# Reshaping a minibinder against a Paracoccus DUF2380 protein

The starting design was an 83-residue helical minibinder that lay with two helices against its target, a DUF2380 domain-containing protein from Paracoccus (possibly just one domain of it). All structures and binding outcomes described here were computed by a model, not measured.

Target sequence: MRLFLALLLTLMPLEAAAQPVAILPVKLLDTSHEARDQRADHDRRLALMAEVIAAELGDTVAITPEDVATCQPETTECLLALARDKGADQALFIVTQKTSTLILQMFANLVDVQTGAPILSRNLNFRGDNDDSWRRAARFLARDIQPD

Starting binder: GKTEKFLKKLKKKVEKNIVSPWKQLLKDEETDPYKKIVKKELKEQIDELIEEMEKVKENPEFSKEIKEEMQELIEELKEIKKQ

Computed backbone of the complex, before any changes:
Amino acid sequence: MRLFLALLLTLMPLEAAAQPVAILPVKLLDTSHEARDQRADHDRRLALMAEVIAAELGDTVAITPEDVATCQPETTECLLALARDKGADQALFIVTQKTSTLILQMFANLVDVQTGAPILSRNLNFRGDNDDSWRRAARFLARDIQPD
Amino acid sequence: GKTEKFLKKLKKKVEKNIVSPWKQLLKDEETDPYKKIVKKELKEQIDELIEEMEKVKENPEFSKEIKEEMQELIEELKEIKKQ
Repeated sequence: MRLFLALLLTLMPLEAAAQPVAILPVKLLDTSHEARDQRADHDRRLALMAEVIAAELGDTVAITPEDVATCQPETTECLLALARDKGADQALFIVTQKTSTLILQMFANLVDVQTGAPILSRNLNFRGDNDDSWRRAARFLARDIQPD
Repeated sequence: GKTEKFLKKLKKKVEKNIVSPWKQLLKDEETDPYKKIVKKELKEQIDELIEEMEKVKENPEFSKEIKEEMQELIEELKEIKKQ
């Protein structure tokens, strides 16, 4: 009776969580030359895009503008180190480009945080400089990044 | 005509989507990872556009003058890529 029947009540931890994707701040390249100052609305929509993408991908960690400010200069190496420090395996870099009053593009690169190697790149055109259009574009991009 | 309208739309598209953004990027440091992403995407768009324009330029409906204007635009795009 010296065989302990492994009353190991199976304290096996839940499956180790997959390491998250780091979402870096979405940046705007505005070449539309519109006269109206729309920076506040655009800044808010860039943050909205990051939130929508994070929600769609699920397992993410945010790299905030305050985090990025610690990188002087703001280099790829420094940004990837921020992602590593937060435990991410991948980093998502996105630029939104506005070329006219209604026409926008998103460029996205997913990068391996450990090696710096590109995993994938995507681009997406969308129309409408408003919250609903930016939200839908962000959602579509996030789904397009996922395999299948 | 139809071919003149096509060329006009093409020149406008090239200016807004490629030339203007490229000029803005030339003022920036190459160490910026976001600007590197944009430069890479623009170079790929230039390659695809040149390839398409070379095919379309063979269309016999285009006059010699219009084909020459398309060739001038192709050369401008090639020059941008060298930067």

Binder helix 2 covered a largely hydrophobic face of the target's strands. Its P33 sat against target T75, T76, L79 and F93, while Y34 packed on K27, F93, I94 and V95 and hydrogen-bonded to the backbone of P25. Further along, binder I37, V38 and E41 extended the contact across target F107 and its neighbors. From helix 1, P21 touched target T31 and Q97, and Q24 touched L29.

Each step was compared with the reference, the best design up to that point.

## Step 1: K16N

The predicted effect of K16N on binding was favorable. The lysine, in helix 1, had only grazed target loop residues T31 and T99. Asparagine hydrogen-bonded to the backbone of T99, and its own backbone bonded to target T31. Binder S20 and P21 also gained packing on target T31 and L29, respectively, so the short amide probably let the helix settle closer. This became the reference.

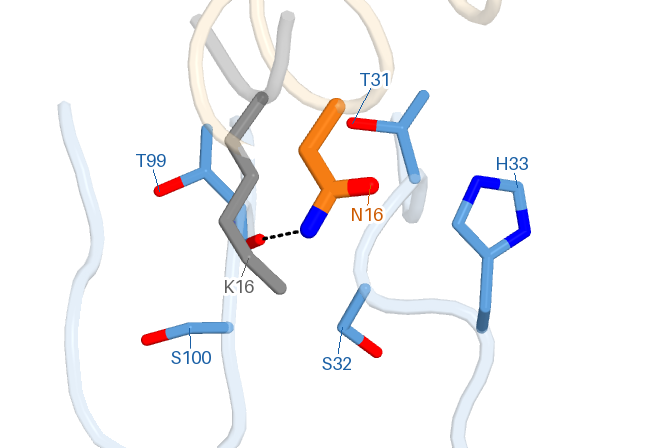
K16N beside target T31, H33 and T99, with the old side chain in gray, the new one in orange and target residues in blue. Only one of the repeated predictions is pictured each time, with dashes for its possible hydrogen bonds; the discussion ignores those that don't recur across predictions.

## Step 2: I37V

With I37V, the binder was predicted to grip the target far worse. The isoleucine in helix 2 had packed on target F93, F107 and N109, and with valine the model found no reliable placement for the binder. Valine is just one carbon smaller, which suggests that this site needed the extra reach.

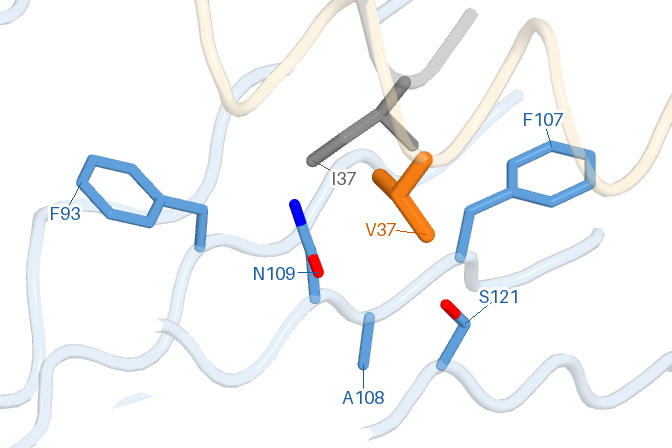
I37V with target F93, F107 and N109.

## Step 3: S20N and T31V

Under S20N and T31V, modelled binding was worse. In helix 1, S20 had packed on target T31, whereas asparagine only brushed H33. The binder's own T31, in the loop before helix 2, had packed on target T75 and shared a backbone hydrogen bond with T76; valine hardly touched either. Binder P21 and V38 also lost target L29. Either change could have been responsible.

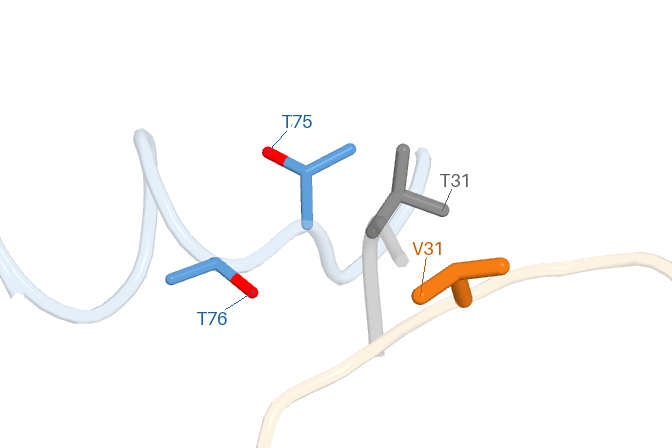
Binder T31V next to target T75 and T76.

## Step 4: Y34L

Y34L seemed to diminish predicted affinity sharply. The tyrosine had spread over target K27, F93, I94 and V95 while bonding to the P25 backbone, and the leucine variant had no dependable pose. Leucine is hydrophobic too, but its lack of a flat ring and a polar tip probably made it a poor substitute.

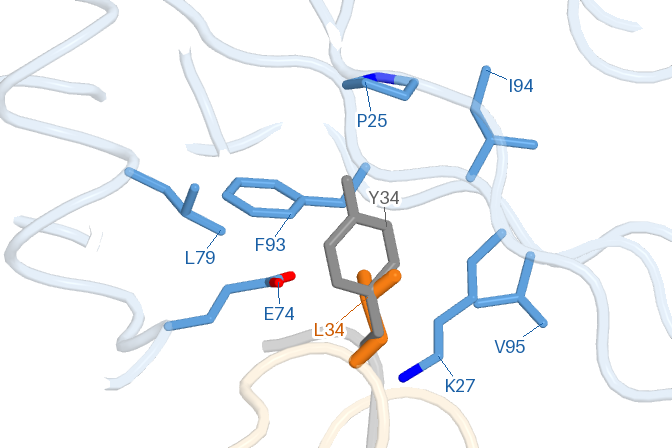
Y34L among target P25, K27, F93, I94 and V95.

## Step 5: E30D and I37L

The variant with E30D and I37L had higher predicted affinity than the reference. Binder position 30, in the loop, made no lasting target contact as either acid. At 37, leucine gave up target F93, kept F107 and N109, and added A108. Branching farther from the backbone may have suited that strand, although the two changes were not tested separately. Both were carried forward.

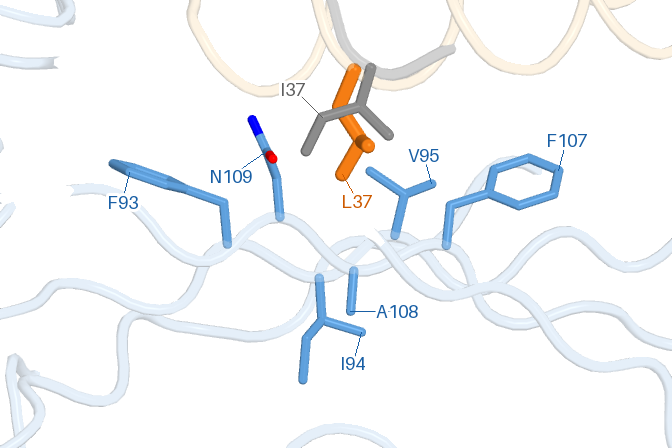
I37L near target F93, F107, A108 and N109.

## Step 6: N16E

The modelled effect of N16E was detrimental. Glutamate lost both hydrogen bonds and, like the original lysine, merely skimmed target T31 and T99. Binder N17, S20 and P21 lost packing too, though L37 picked up target F93. Long side chains of either charge had now fared worse than asparagine, pointing to a preference for a short, neutral hydrogen-bond donor.

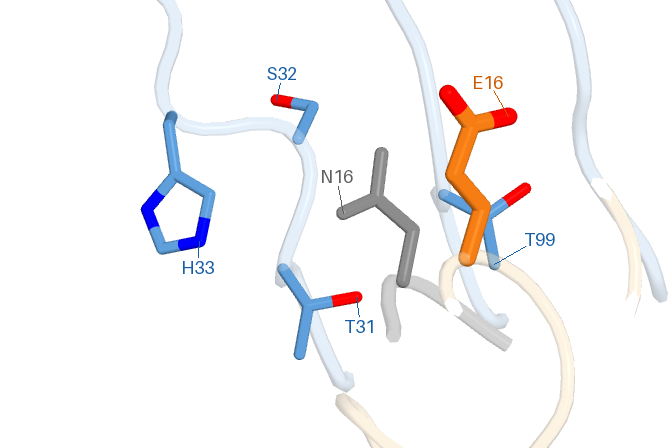
N16E beside target T31, H33 and T99.

## Step 7: L37Q and E41Y

With L37Q and E41Y, the computed grip on the target was weaker. Glutamine kept target F107 and bonded to the backbones of A108 and R122, but no longer packed on N109. Binder E41 had packed on target F107 and N123 and hydrogen-bonded to N123; tyrosine kept F107 but traded N123 for Q105. The binder loop also lost its backbone bond to target T76. The new polar contacts apparently did not repay these losses.

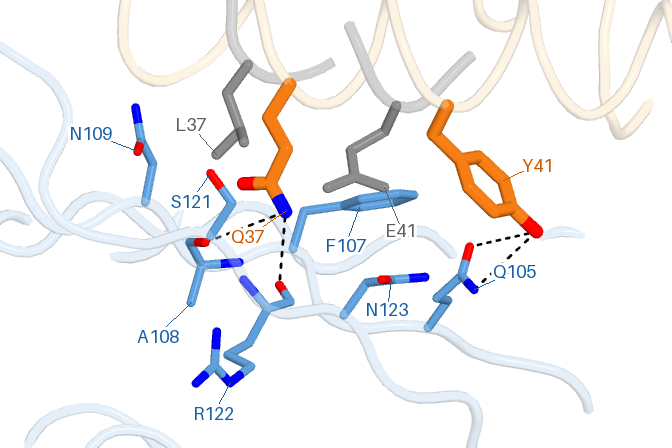
L37Q and E41Y with target Q105, F107, A108, R122 and N123.

## Step 8: V38I

Under V38I, predicted binding was worse. Both side chains packed on target L29 and V95 from helix 2, so the contacts did not explain the result. There may simply have been little room for another carbon.

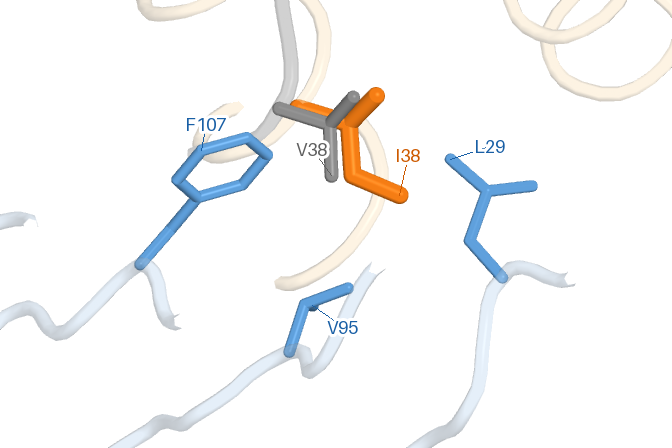
V38I against target L29, V95 and F107.

## Step 9: T31S and P33L

T31S with P33L seemed to leave predicted affinity about intact. Serine in the binder loop packed on target E74 and T75 but lost the backbone bonding to T76. Leucine kept proline's contacts with target T76, L79 and F93, reached V111, and bonded to T76 through its backbone. Binder D30 formed a salt bridge with target K27 while approaching the like-charged E74. Gains and losses may have cancelled, and the reference stayed.

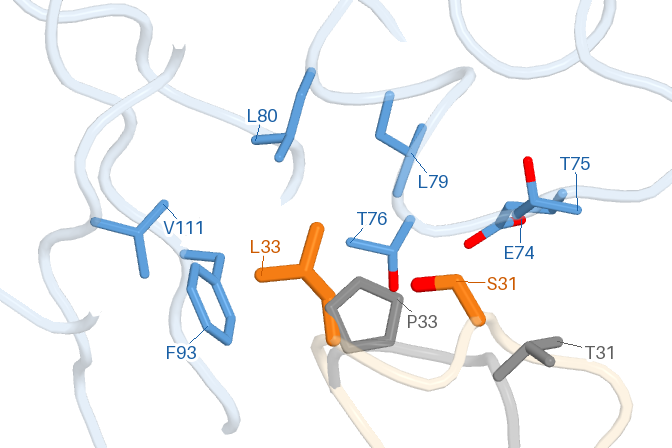
Binder P33L and T31S with target E74, T75, T76, L79, F93 and V111.

## Step 10: N17F and E41A

The variant carrying N17F and E41A had lower predicted affinity. In helix 1, phenylalanine kept the asparagine's packing on target T99 and added Q105. Alanine at 41 still touched target F107 but lost both packing and hydrogen bonding with N123. That loss was a plausible cause, though the phenylalanine could have contributed.

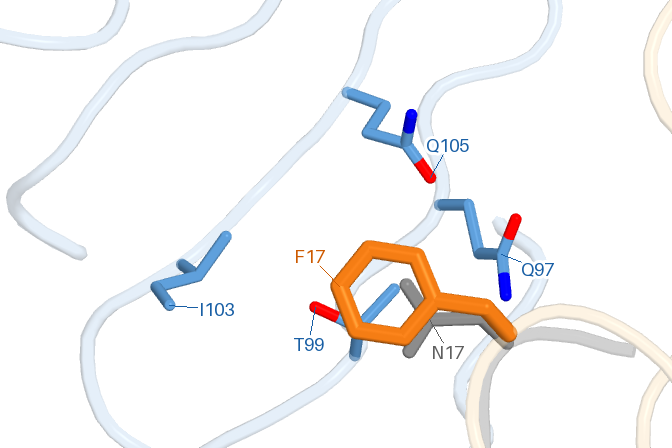
N17F near target Q97, T99 and Q105.

## Step 11: Y34Q

The predicted effect of Y34Q was severely detrimental. As with leucine, the model could not settle on a bound arrangement. Glutamine can donate a hydrogen bond, but it offers little to replace a ring lying against target F93 and V95. Neither a polar nor an aliphatic side chain had stood in for tyrosine.

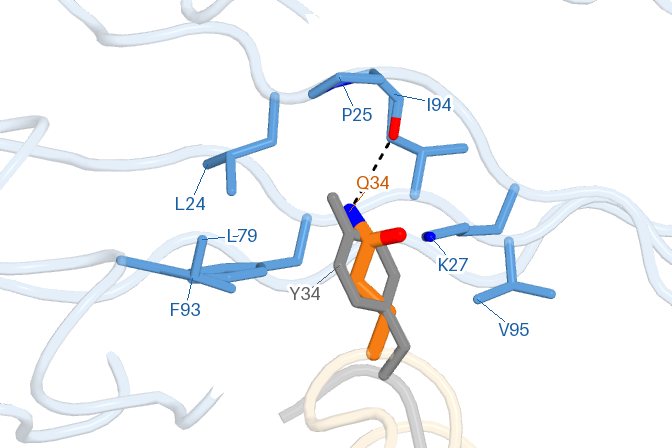
Y34Q among target P25, K27, F93 and V95.

## Step 12: E41L

With E41L, the binder was expected to hold the target far less well. Leucine retained target F107 but lost all contact with N123, and binder P21 came off target L29. This change was made alone, so it showed more clearly that position 41 mattered. Hydrophobic contact with F107 was apparently not enough beside the polar N123.

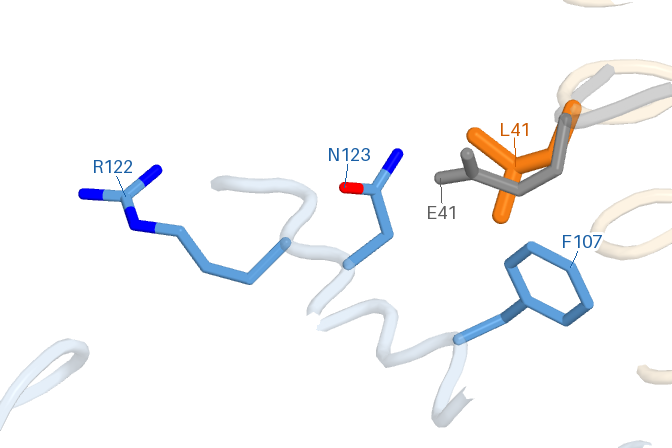
E41L with target F107, R122 and N123.

## Step 13: P33I

Under P33I, modelled binding was better. Isoleucine kept target T76 and F93, exchanged L79 for V111, and made a backbone hydrogen bond to T76; unlike proline, it has a backbone NH to donate. In the adjoining binder loop, D30 gained a salt bridge with target K27, and T31 bonded to the backbone of target E74. Helix 1 lost some contacts, including the N16 backbone bond, while Q24 gained target T31. The benefit probably came from better seating at the start of helix 2, and this became the reference.

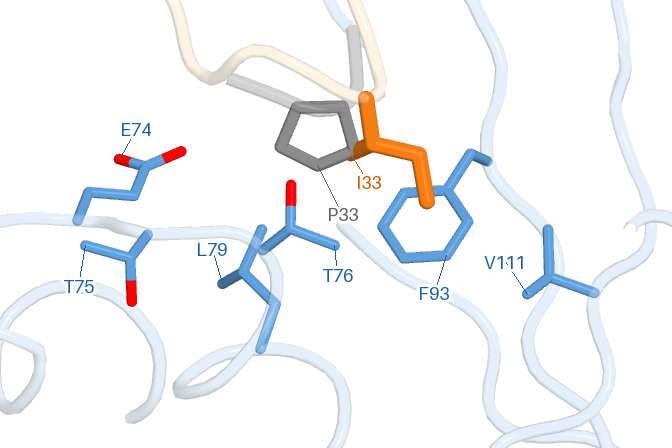
P33I with target T76, L79, F93 and V111.

## Step 14: I33M

I33M seemed to reduce predicted affinity. Methionine made the same backbone bond and touched the same target residues, T76, F93 and V111. Nearby, however, binder T31 lost a hydrogen bond to target E74 and its packing on T76. The more flexible side chain may have held this corner less firmly.

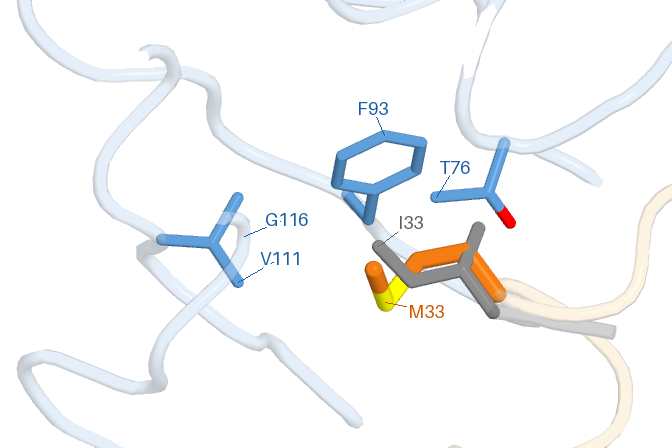
I33M beside target T76, F93 and V111.

## Step 15: L37I and E41Q

The L37I and E41Q variant fell below the reference in predicted affinity. Isoleucine again touched target F93 in place of A108. Glutamine kept the glutamate's contacts with target F107 and N123 and added a hydrogen bond to S121. Elsewhere, binder I33 lost target V111, and Y34 lost its bond to P25. The isoleucine, the missing charge or both could have been at fault.

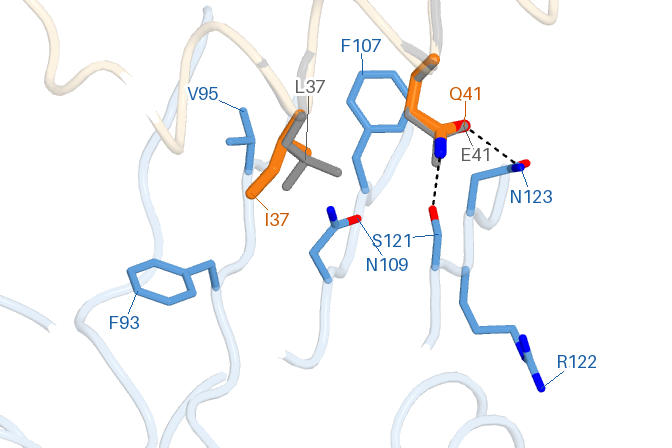
L37I and E41Q with target F93, F107, N109, S121 and N123.

## Step 16: N17T and Y34M

The computed effect of N17T with Y34M was strongly detrimental. Binder N17 had been hydrogen-bonding to target T99, which threonine scarcely reached. Methionine still packed on target K27, F93 and V95 but lost the bond to P25, and binder T31 lost contacts with target E74 and T76. Earlier replacements made the tyrosine's loss the likelier cause, without clearing N17T.

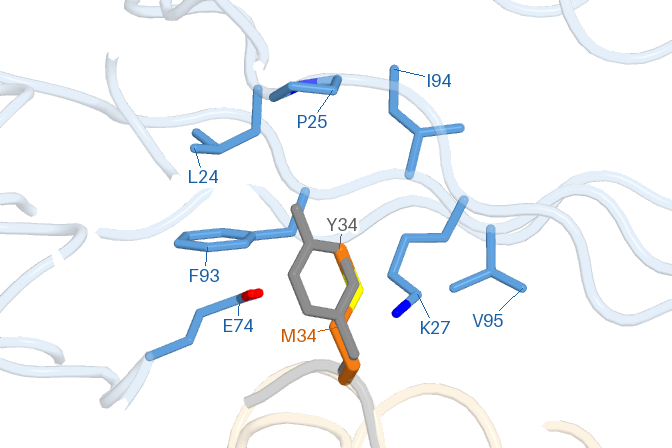
Y34M among target P25, K27, F93 and V95.

## Step 17: Q24K and D30E

With Q24K and D30E, the binder was predicted to grip the target better. Lysine in helix 1 kept target L29 and T31 and added packing on target D30, whose negative charge may have suited it, though no salt bridge appeared. Restoring glutamate at binder position 30 preserved the salt bridge to target K27 and the proximity to E74. Binder Y34 lost its bond to P25, suggesting that this bond was not the tyrosine's whole value. Both changes were kept, with neither isolated as the cause.

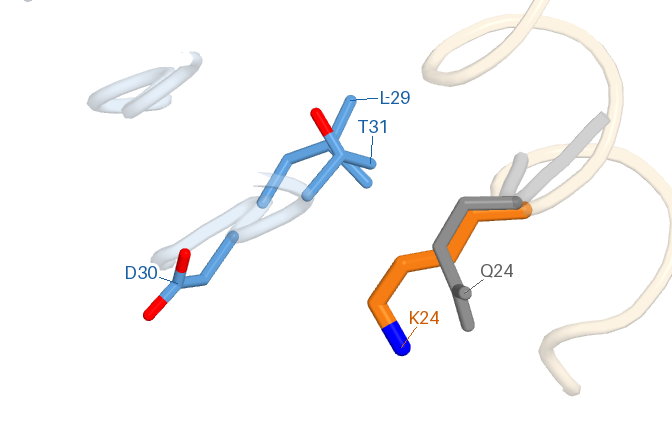
Q24K beside target L29, D30 and T31.

## The resulting design

Step 17 gave the best design overall, with a confidently modelled interface and far better predicted binding than the start. It carried K16N, Q24K, P33I and I37L, with position 30 back at its original glutamate.

Final binder: GKTEKFLKKLKKKVENNIVSPWKKLLKDEETDIYKKLVKKELKEQIDELIEEMEKVKENPEFSKEIKEEMQELIEELKEIKKQ

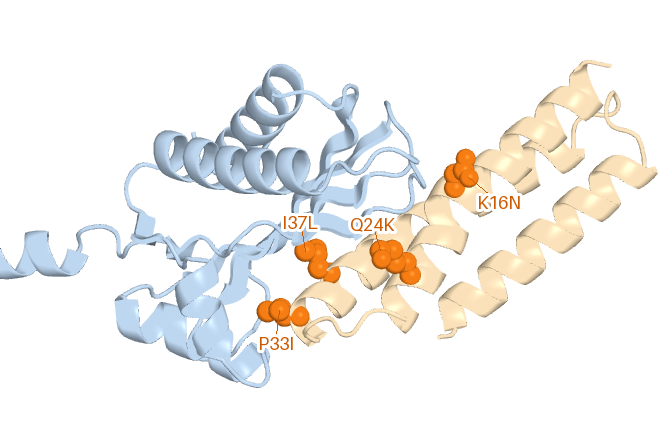
The whole final complex, with the target in pale blue, the binder in pale orange and side chains that differ from the start as orange spheres.

## What this target wants from a binder

The predictions favored a closely fitted hydrophobic stripe on binder helix 2. That meant isoleucine at 33 against target T76, F93 and V111, and tyrosine at 34 over K27, F93 and V95. Leucine at 37 covered target F107 to N109, and a compact valine at 38 sat on V95 and F107.

At the edges they favored polar residues. Binder E41 bonded to target N123, an acid at binder position 30 paired with target K27, and binder T31 lay along target E74 to T76. In helix 1, N16 was preferred although it made no steady contact in the final model, N17 bonded to target T99, and K24 sat beside target D30. Support for positions 17, 24, 30 and 31 came only from paired changes.

The predictions weighed most heavily against replacing Y34, shrinking 37 to valine or putting leucine at 41. They also disfavored a long charged residue at 16, methionine at 33 and isoleucine at 38. Extra bulk or additional hydrogen bonds did not by themselves ensure better predicted binding.